A phenylalanine set in a loop, between a serine and a glutamine, is the most distinctive residue of the site examined here on an MmpS family membrane protein from Streptomyces. The binder is a helical miniprotein of 66 residues. All structures and effects on binding are computational predictions, and none has been measured.

Target sequence, which may be one domain of the protein: MSLQTRRRSRGTLYLALGGLAVACLGFGGGLWAKDHTVWFKRLRGGNAWFLTYQGGAVGGQGQATAVRYRFNPDSFQPVHHIARLGRTPLPWSAHALVNTGEVARVEVAPDAHTVATCRILLDDVRVVAEGRSPAPGRPAVCQVTTSSTPEKWPR

Starting binder: DDLELYHKVSYFVHYFYRYVDEKEFEKAEKAFKIAKKLLEIALKKGLNDLKIMKEKMEEFYKEINQ

Folding the sequences together gives this model.
């Protein structure tokens, strides 16, 4: 019998992806300190950080016309991808791994009348970057360059 | 969309290594099996930039089970 919950699982891919987001949030408090360790480096010489990108709107709700963010699909290679989302309701968030020494970056481009905000969190608890549109309709941009010494990141 | 698959792969690969480090070997085994299936799906879809991570993860799995 597959442990993949087979026959309930037509929604399983969707539920597993939603479960990914929920699982990260549900384990946040107890697991955050361990996500600071360089576990890839100790095991295989890789080093990556578990980050949360957030986008928001001043006033609580809004729309982004685009959201873009950087991540590293392979913690053993210095290759990055840019995720590109079209119209996205705000508030919005996504989890991503970013390799040590790489730039974590999110850009939230709002509707013309919206002032967007962004944040980057380490381990779902520590804000390491935040930003806001300089004017309605202008993008909010957040970035940080990660390093092997997370205690030196902004707190 | 391939983006969701990338992030799900990263999640389970990350937790496999982490559970091994924490000596939570039953959880590590479960994470490995899920990560392996996701990586097989991703490589069949042509996401070949995940090939090295799959190889490294499987190498490590063999080492810890010797």
């Amino acid at each position: 019998m597959s442990l993949q919950t087979r026959r309930r699982s037509r929604g399983t891919l969707y539920l597993a992806l939603g479960g990914l987001a929920v699982a990260c949030l549900g384990f946040g408090g107890g697991l955050w300190a361990k996500d600071h360790t360089v576990w890839f480096k100790r095991l295989r010489g890789g080093n990556a950080w578990f980050l949360t990108y957030q986008g928001g709107a001043v006033g609580g709700q809004g729309q982004a016309t685009a959201v873009r963010y950087r991540f590293n699909p392979d913690s053993f290679q210095p290759v990055h991808h840019i995720a590109r989302l079209g119209r996205t309701p705000l508030p919005w968030s996504a989890h991503a791994l970013v390799n040590t020494g790489e730039v974590a970056r999110v850009e939230v481009a709002p509707d013309a009348h919206t002032v967007a905000t962004c944040r980057i969190l380490l381990d779902d608890v520590r804000v390491v970057a935040e930003g806001r549109s300089p004017a309605p309709g202008r993008p909010a941009v957040c970035q940080v360059t990660t390093s092997s010494t997370p205690e030196k990141w902004p707190r | 969309d391939d983006l969701e698959l990338y992030h799900k792969v990263s999640y389970f690969v990350h937790y496999f290594y982490r559970y091994v480090d924490e000596k939570e070997f039953e959880k590590a085994e479960k994470a490995f099996k899920i990560a392996k299936k996701l990586l097989e799906i991703a490589l069949k879809k042509g996401l070949n930039d995940l090939k090295i991570m799959k190889e490294k993860m499987e190498e490590f799995y063999k080492e810890i089970n010797q």

In the starting model, L3, Y6, H7 and S10 of the binder's first helix lie along a target surface that includes Y69, F71, H81 and L97. Binder residues 49 to 56 meet H81 and the target loop from P73 to Q77, which carries that phenylalanine, F76. Each round mutates the current lead, initially the starting binder, and is judged against it.

Round 1 introduces H7→I + F60→W, and the variant is predicted to bind much worse. In the first helix, H7 hydrogen-bonds to target Y69 and touches F71 and A96; in the third, F60 rests against target R44. Isoleucine cannot make that hydrogen bond and tryptophan may be too bulky, but the variant cannot be placed reliably, and either mutation could be responsible.

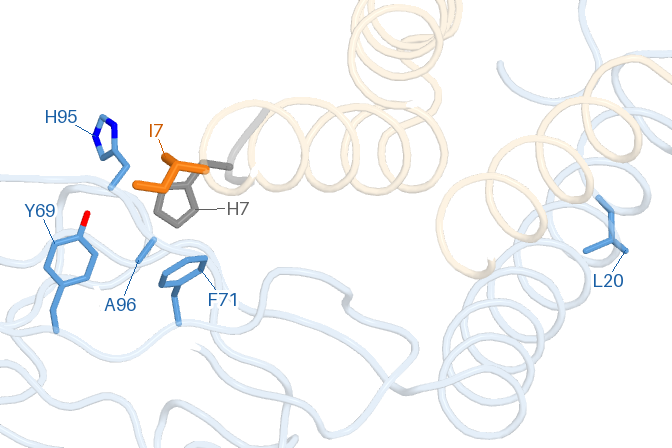
H7→I near target Y69, F71 and A96, with the old side chain in gray, the new one in orange and target residues in blue. Dashes in these pictures mark polar contacts in a single prediction; the description keeps to bonds found in a majority of the models.

In round 2, E22→D + K37→Y leaves predicted binding about the same. Neither original residue, in the first and second helices respectively, holds a lasting contact. The binder moves somewhat, D22 grazes target H36, and Y37 finds no partner.

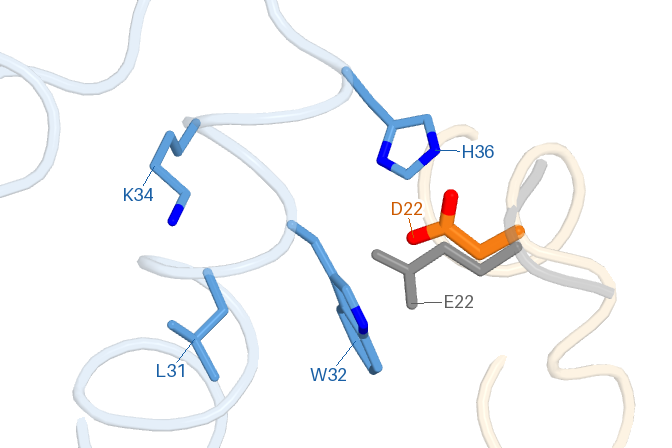
E22→D near target L31, W32, K34 and H36.

K56→F, in round 3, is predicted to destabilize the complex. The third-helix lysine lies against target F76, where its flexible aliphatic stem may fit better than a rigid ring. The variant's placement is too uncertain to confirm this.

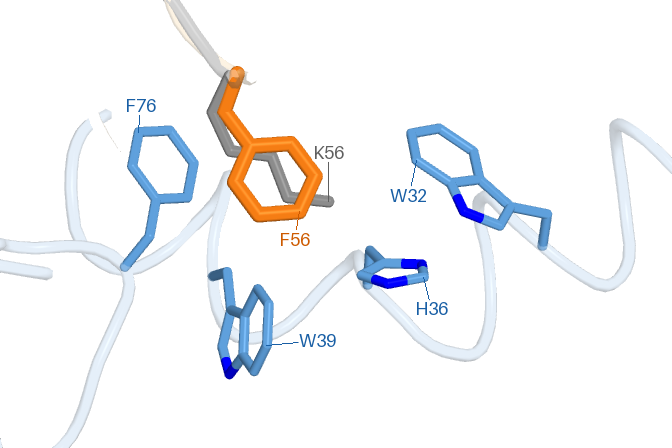
K56→F near target W32, H36, W39 and F76.

Round 4 tests E22→D alone, with essentially no change in predicted binding. Although the binder repositions, neither acid steadily engages the target, so side-chain length seems to matter little here.

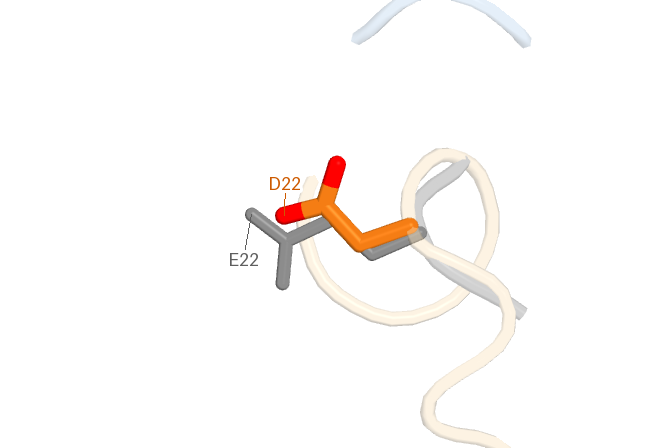
E22→D, with the old binder laid onto the new pose and no target residue close enough to draw.

With H7→Q + Y11→T, the round 5 variant is predicted to bind worse. No dependable arrangement emerges. Glutamine can hydrogen-bond but lacks the ring that H7 sets against target F71, while Y11, a turn further along, has no steady contact to lose. Suspicion again falls on replacing H7, though it is not tested alone.

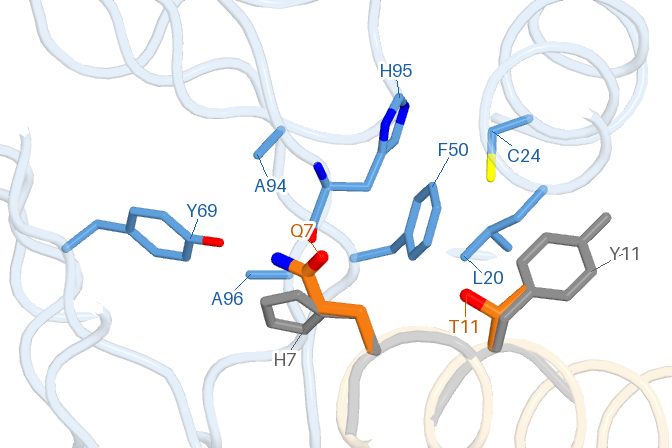
H7→Q + Y11→T laid onto the earlier pose, near target F50, Y69, H95 and A96.

Round 6 makes R18→S, which is predicted to destabilize the complex. This first-helix arginine has no persistent target partner in the current lead, and the variant's position is uncertain, so the contacts do not explain the loss.

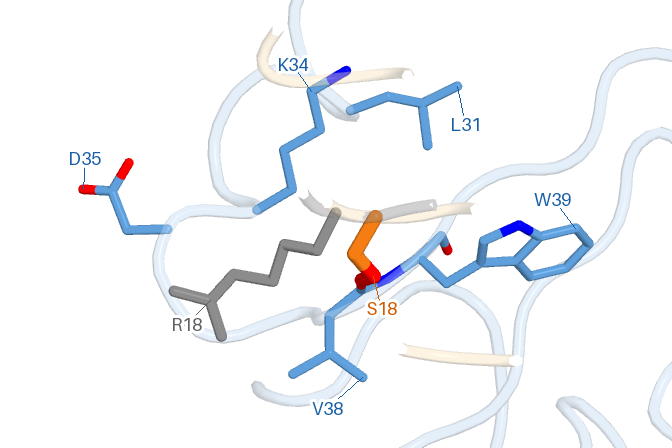
R18→S near target K34, D35, V38 and W39.

For Y11→F + E59→F in round 7, the prediction is worse binding. The pair removes a hydroxyl from the first helix and a charge from the third. Neither original residue consistently touches the target, and with no reliable model of the variant the cause remains open.

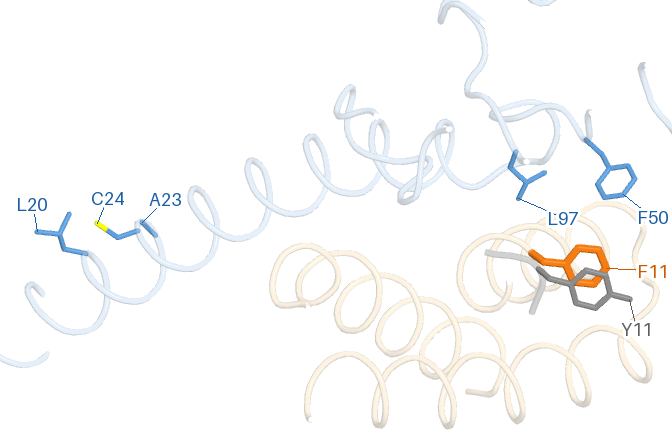
Y11→F near target L20, C24, F50 and L97.

L3→G, in round 8, is predicted to destabilize the complex severely. Near the start of the first helix, L3 covers target F71 and A83. Glycine removes this hydrophobic contact and favors helices poorly, either of which could explain why the binder no longer docks convincingly.

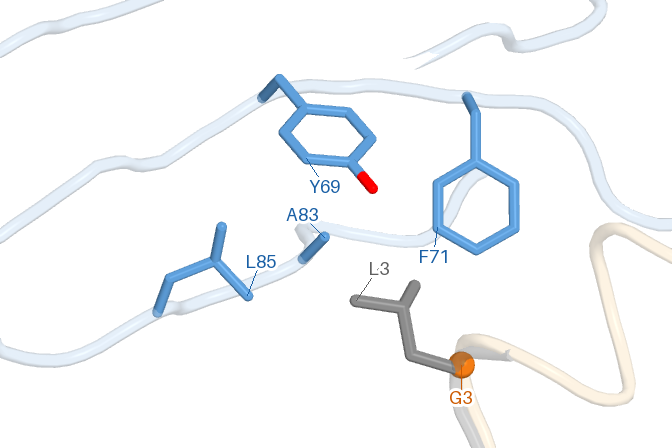
L3→G laid onto the earlier pose, near target Y69, F71, A83 and L85.

Round 9 combines H14→K + E63→D and is predicted to bind worse. H14, in the first helix, only brushes target F40 and L97, while E63, late in the third, has no regular partner. A charge may be unwelcome beside those nonpolar residues, and aspartate may weaken the helix, but the complex is too poorly defined to tell.

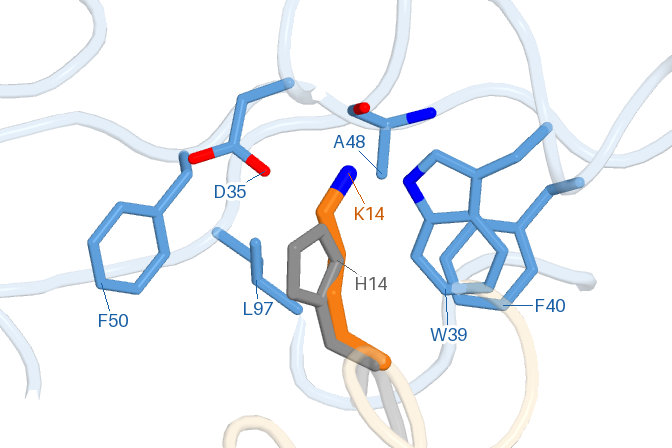
H14→K laid onto the earlier pose, near target W39, F40, F50 and L97.

In round 10, K37→S is predicted to be roughly neutral for binding. The binder settles a little differently, but neither lysine nor serine holds a target contact, as with tyrosine earlier.

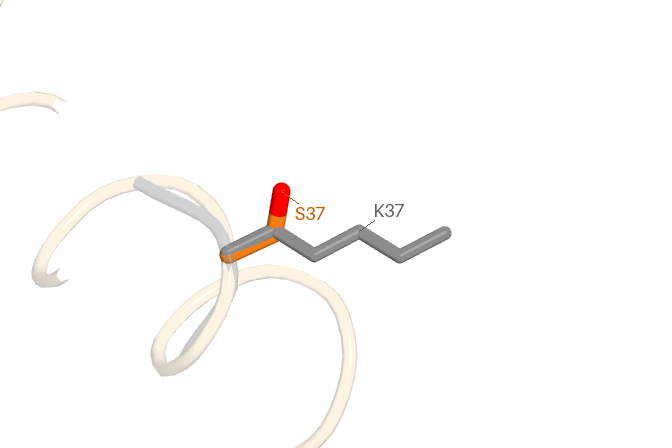
K37→S, with the old binder laid onto the new pose and no target residue close enough to draw.

H14→F + E59→Q, in round 11, is predicted to bind about as well as the current lead. With some movement of the binder, F14 nestles against target F40 and F50, replacing the histidine's glancing contacts, while Q59 stays unengaged. Fuller aromatic contact brings no net gain in this pairing.

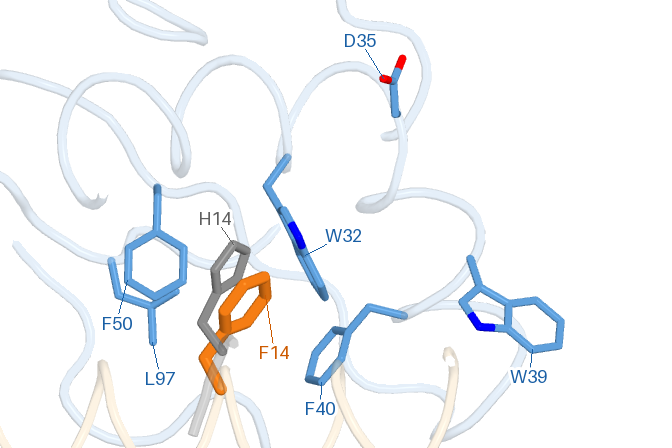
H14→F near target W39, F40, F50 and L97.

Round 12 brings Y15→K + E63→L, with little change in predicted stability. Neither position contacts the target steadily before or after. The repositioned binder gains a salt bridge from its D21 to target R44, without evident benefit.

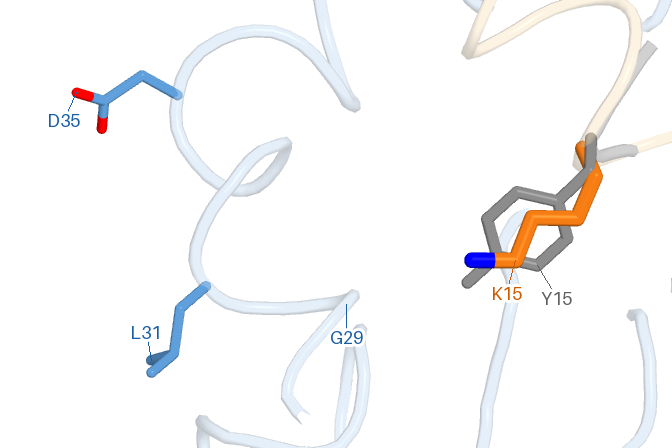
Y15→K near target G29, L31 and D35.

H14→Y + L50→I, in round 13, is predicted to bind better and becomes the current lead. Y14 reaches target W39 and F50 and hydrogen-bonds to D123, which phenylalanine could not do. In the loop before the third helix, I50 retains leucine's contact with target P73, and as the binder adjusts, I52 gains a backbone hydrogen bond to target D74. Either mutation could account for the gain.

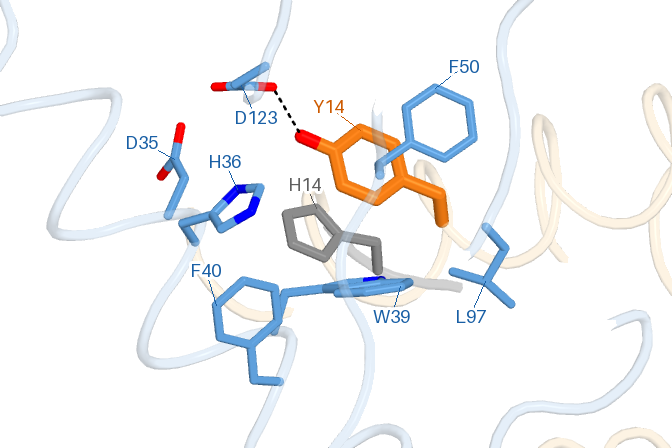
H14→Y near target W39, F40, F50, L97 and D123.

Round 14 adds Y17→F + E63→V, which is predicted to stabilize the complex, and both mutations are kept. In the current lead, first-helix Y17 touches target W39, R42 and L43; after a change in seating, F17 lies against K41 and F76. V63 skims target G29, G30 and A33, and binder I52 loses a contact with F76. A wholly nonpolar ring may suit F76, but its contribution is not isolated.

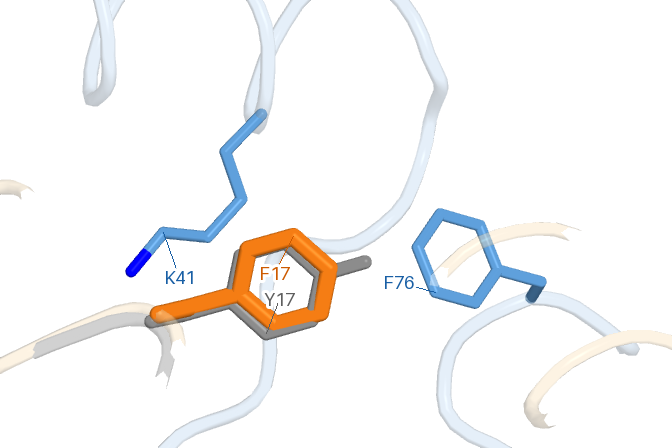
Y17→F near target K41 and F76, with the old binder laid onto the new pose.

The reversion Y14→H, in round 15, is predicted to bind better and is carried forward. Y14 by now contacts target F50 and L97. Histidine keeps only L97, and the binder shifts so that its Y15 takes over F50. The smaller ring may make room for that neighbor, suggesting that the preference at position 14 depends on its surroundings.

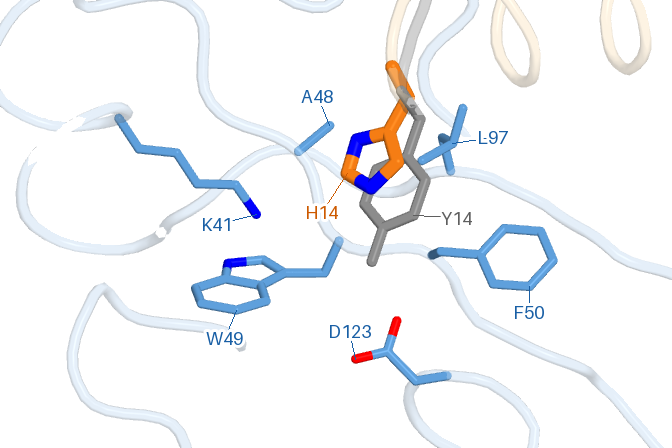
Y14→H near target A48, F50, L97 and D123.

In round 16, Y15→F is predicted to stabilize the complex and joins the current lead. Both rings rest on target F50, so the contacts alone do not explain the gain. Dropping the hydroxyl may make burial easier now that this position, which earlier tolerated lysine, is part of the interface.

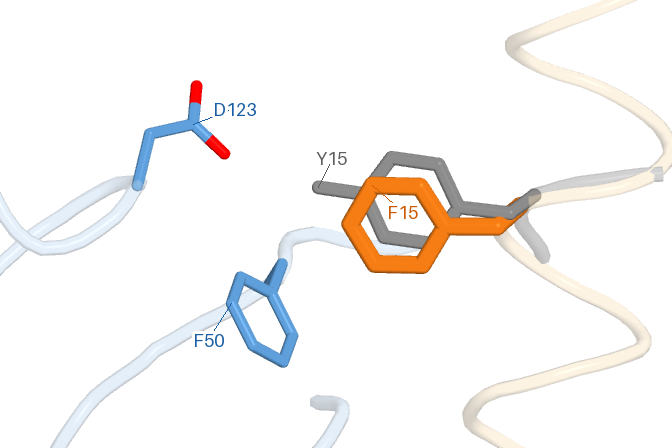
Y15→F near target F50 and D123.

Round 17 tries H7→Y + F15→I, and the variant is predicted to bind far worse. The binder adopts another orientation, in which neither new residue keeps hold of the target. Gone are H7's hydrogen bond to target Y69, its contacts with F71 and A96, and F15's contact with F50. Tyrosine may crowd the histidine's site, or isoleucine may fall short of F50.

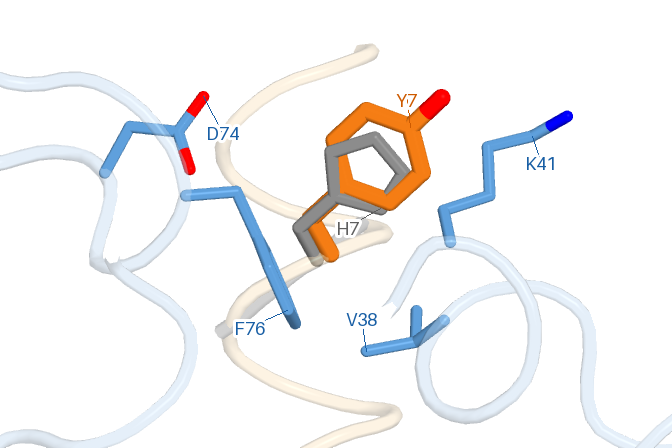
H7→Y near target V38, K41, D74 and F76, with the old binder laid onto the new pose.

Y6→K + M53→Y, in round 18, is predicted to destabilize the complex greatly. First-helix Y6 spans target F71, P73 and H81, while third-helix M53 lies against D74 and F76 and makes a backbone hydrogen bond to D74. Lysine gives up a broad ring, and tyrosine may fit the loop less well than pliable methionine. No credible docking results, and the two effects cannot be separated.

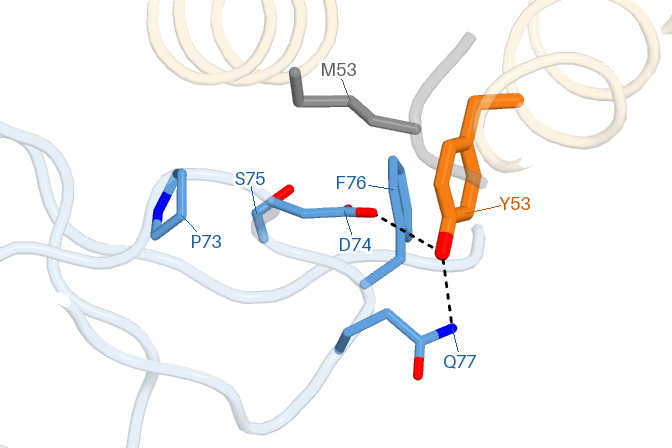
M53→Y near target P73, D74, S75, F76 and Q77.

The best design overall comes from round 16 and carries Y15→F + Y17→F + L50→I + E63→V. It is predicted to bind far better than the starting binder, with a confidently modelled interface.

Final binder: DDLELYHKVSYFVHFFFRYVDEKEFEKAEKAFKIAKKLLEIALKKGLNDIKIMKEKMEEFYKVINQ

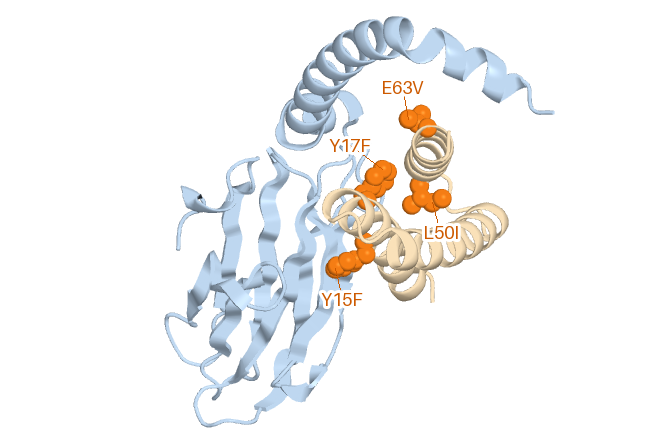
The final complex, with the target in pale blue, the binder in pale orange and side chains that differ from the start as orange spheres.

Against this target, the predictions favor a first helix that covers the aromatic strand surface: hydrophobic L3 over target F71 and A83, aromatic Y6 across F71, P73 and H81, and H7 hydrogen-bonded to Y69. Further along, binder S10 and H14 meet target L97, and Y11 and F15 meet F50. Histidine is preferred to tyrosine at 14 in the later background, and phenylalanine to tyrosine at 15. Binder R18 ends up in a salt bridge with target D123, favoring a positive charge there.

At the target loop, the predictions favor surrounding F76 with binder F17, flexible M53 and the stem of K56, with nonpolar I50 against P73 and backbone hydrogen bonds from I52 and M53 to D74. Binder D49 hydrogen-bonds to target H81, and F60 lies against F40 and R44. Binder positions 22 and 37 tolerate the substitutions tried. The clearest things to avoid are glycine at 3, serine at 18 and phenylalanine at 56. Replacing H7, Y6, M53 or F60 also looks risky, although that evidence comes only from paired mutations.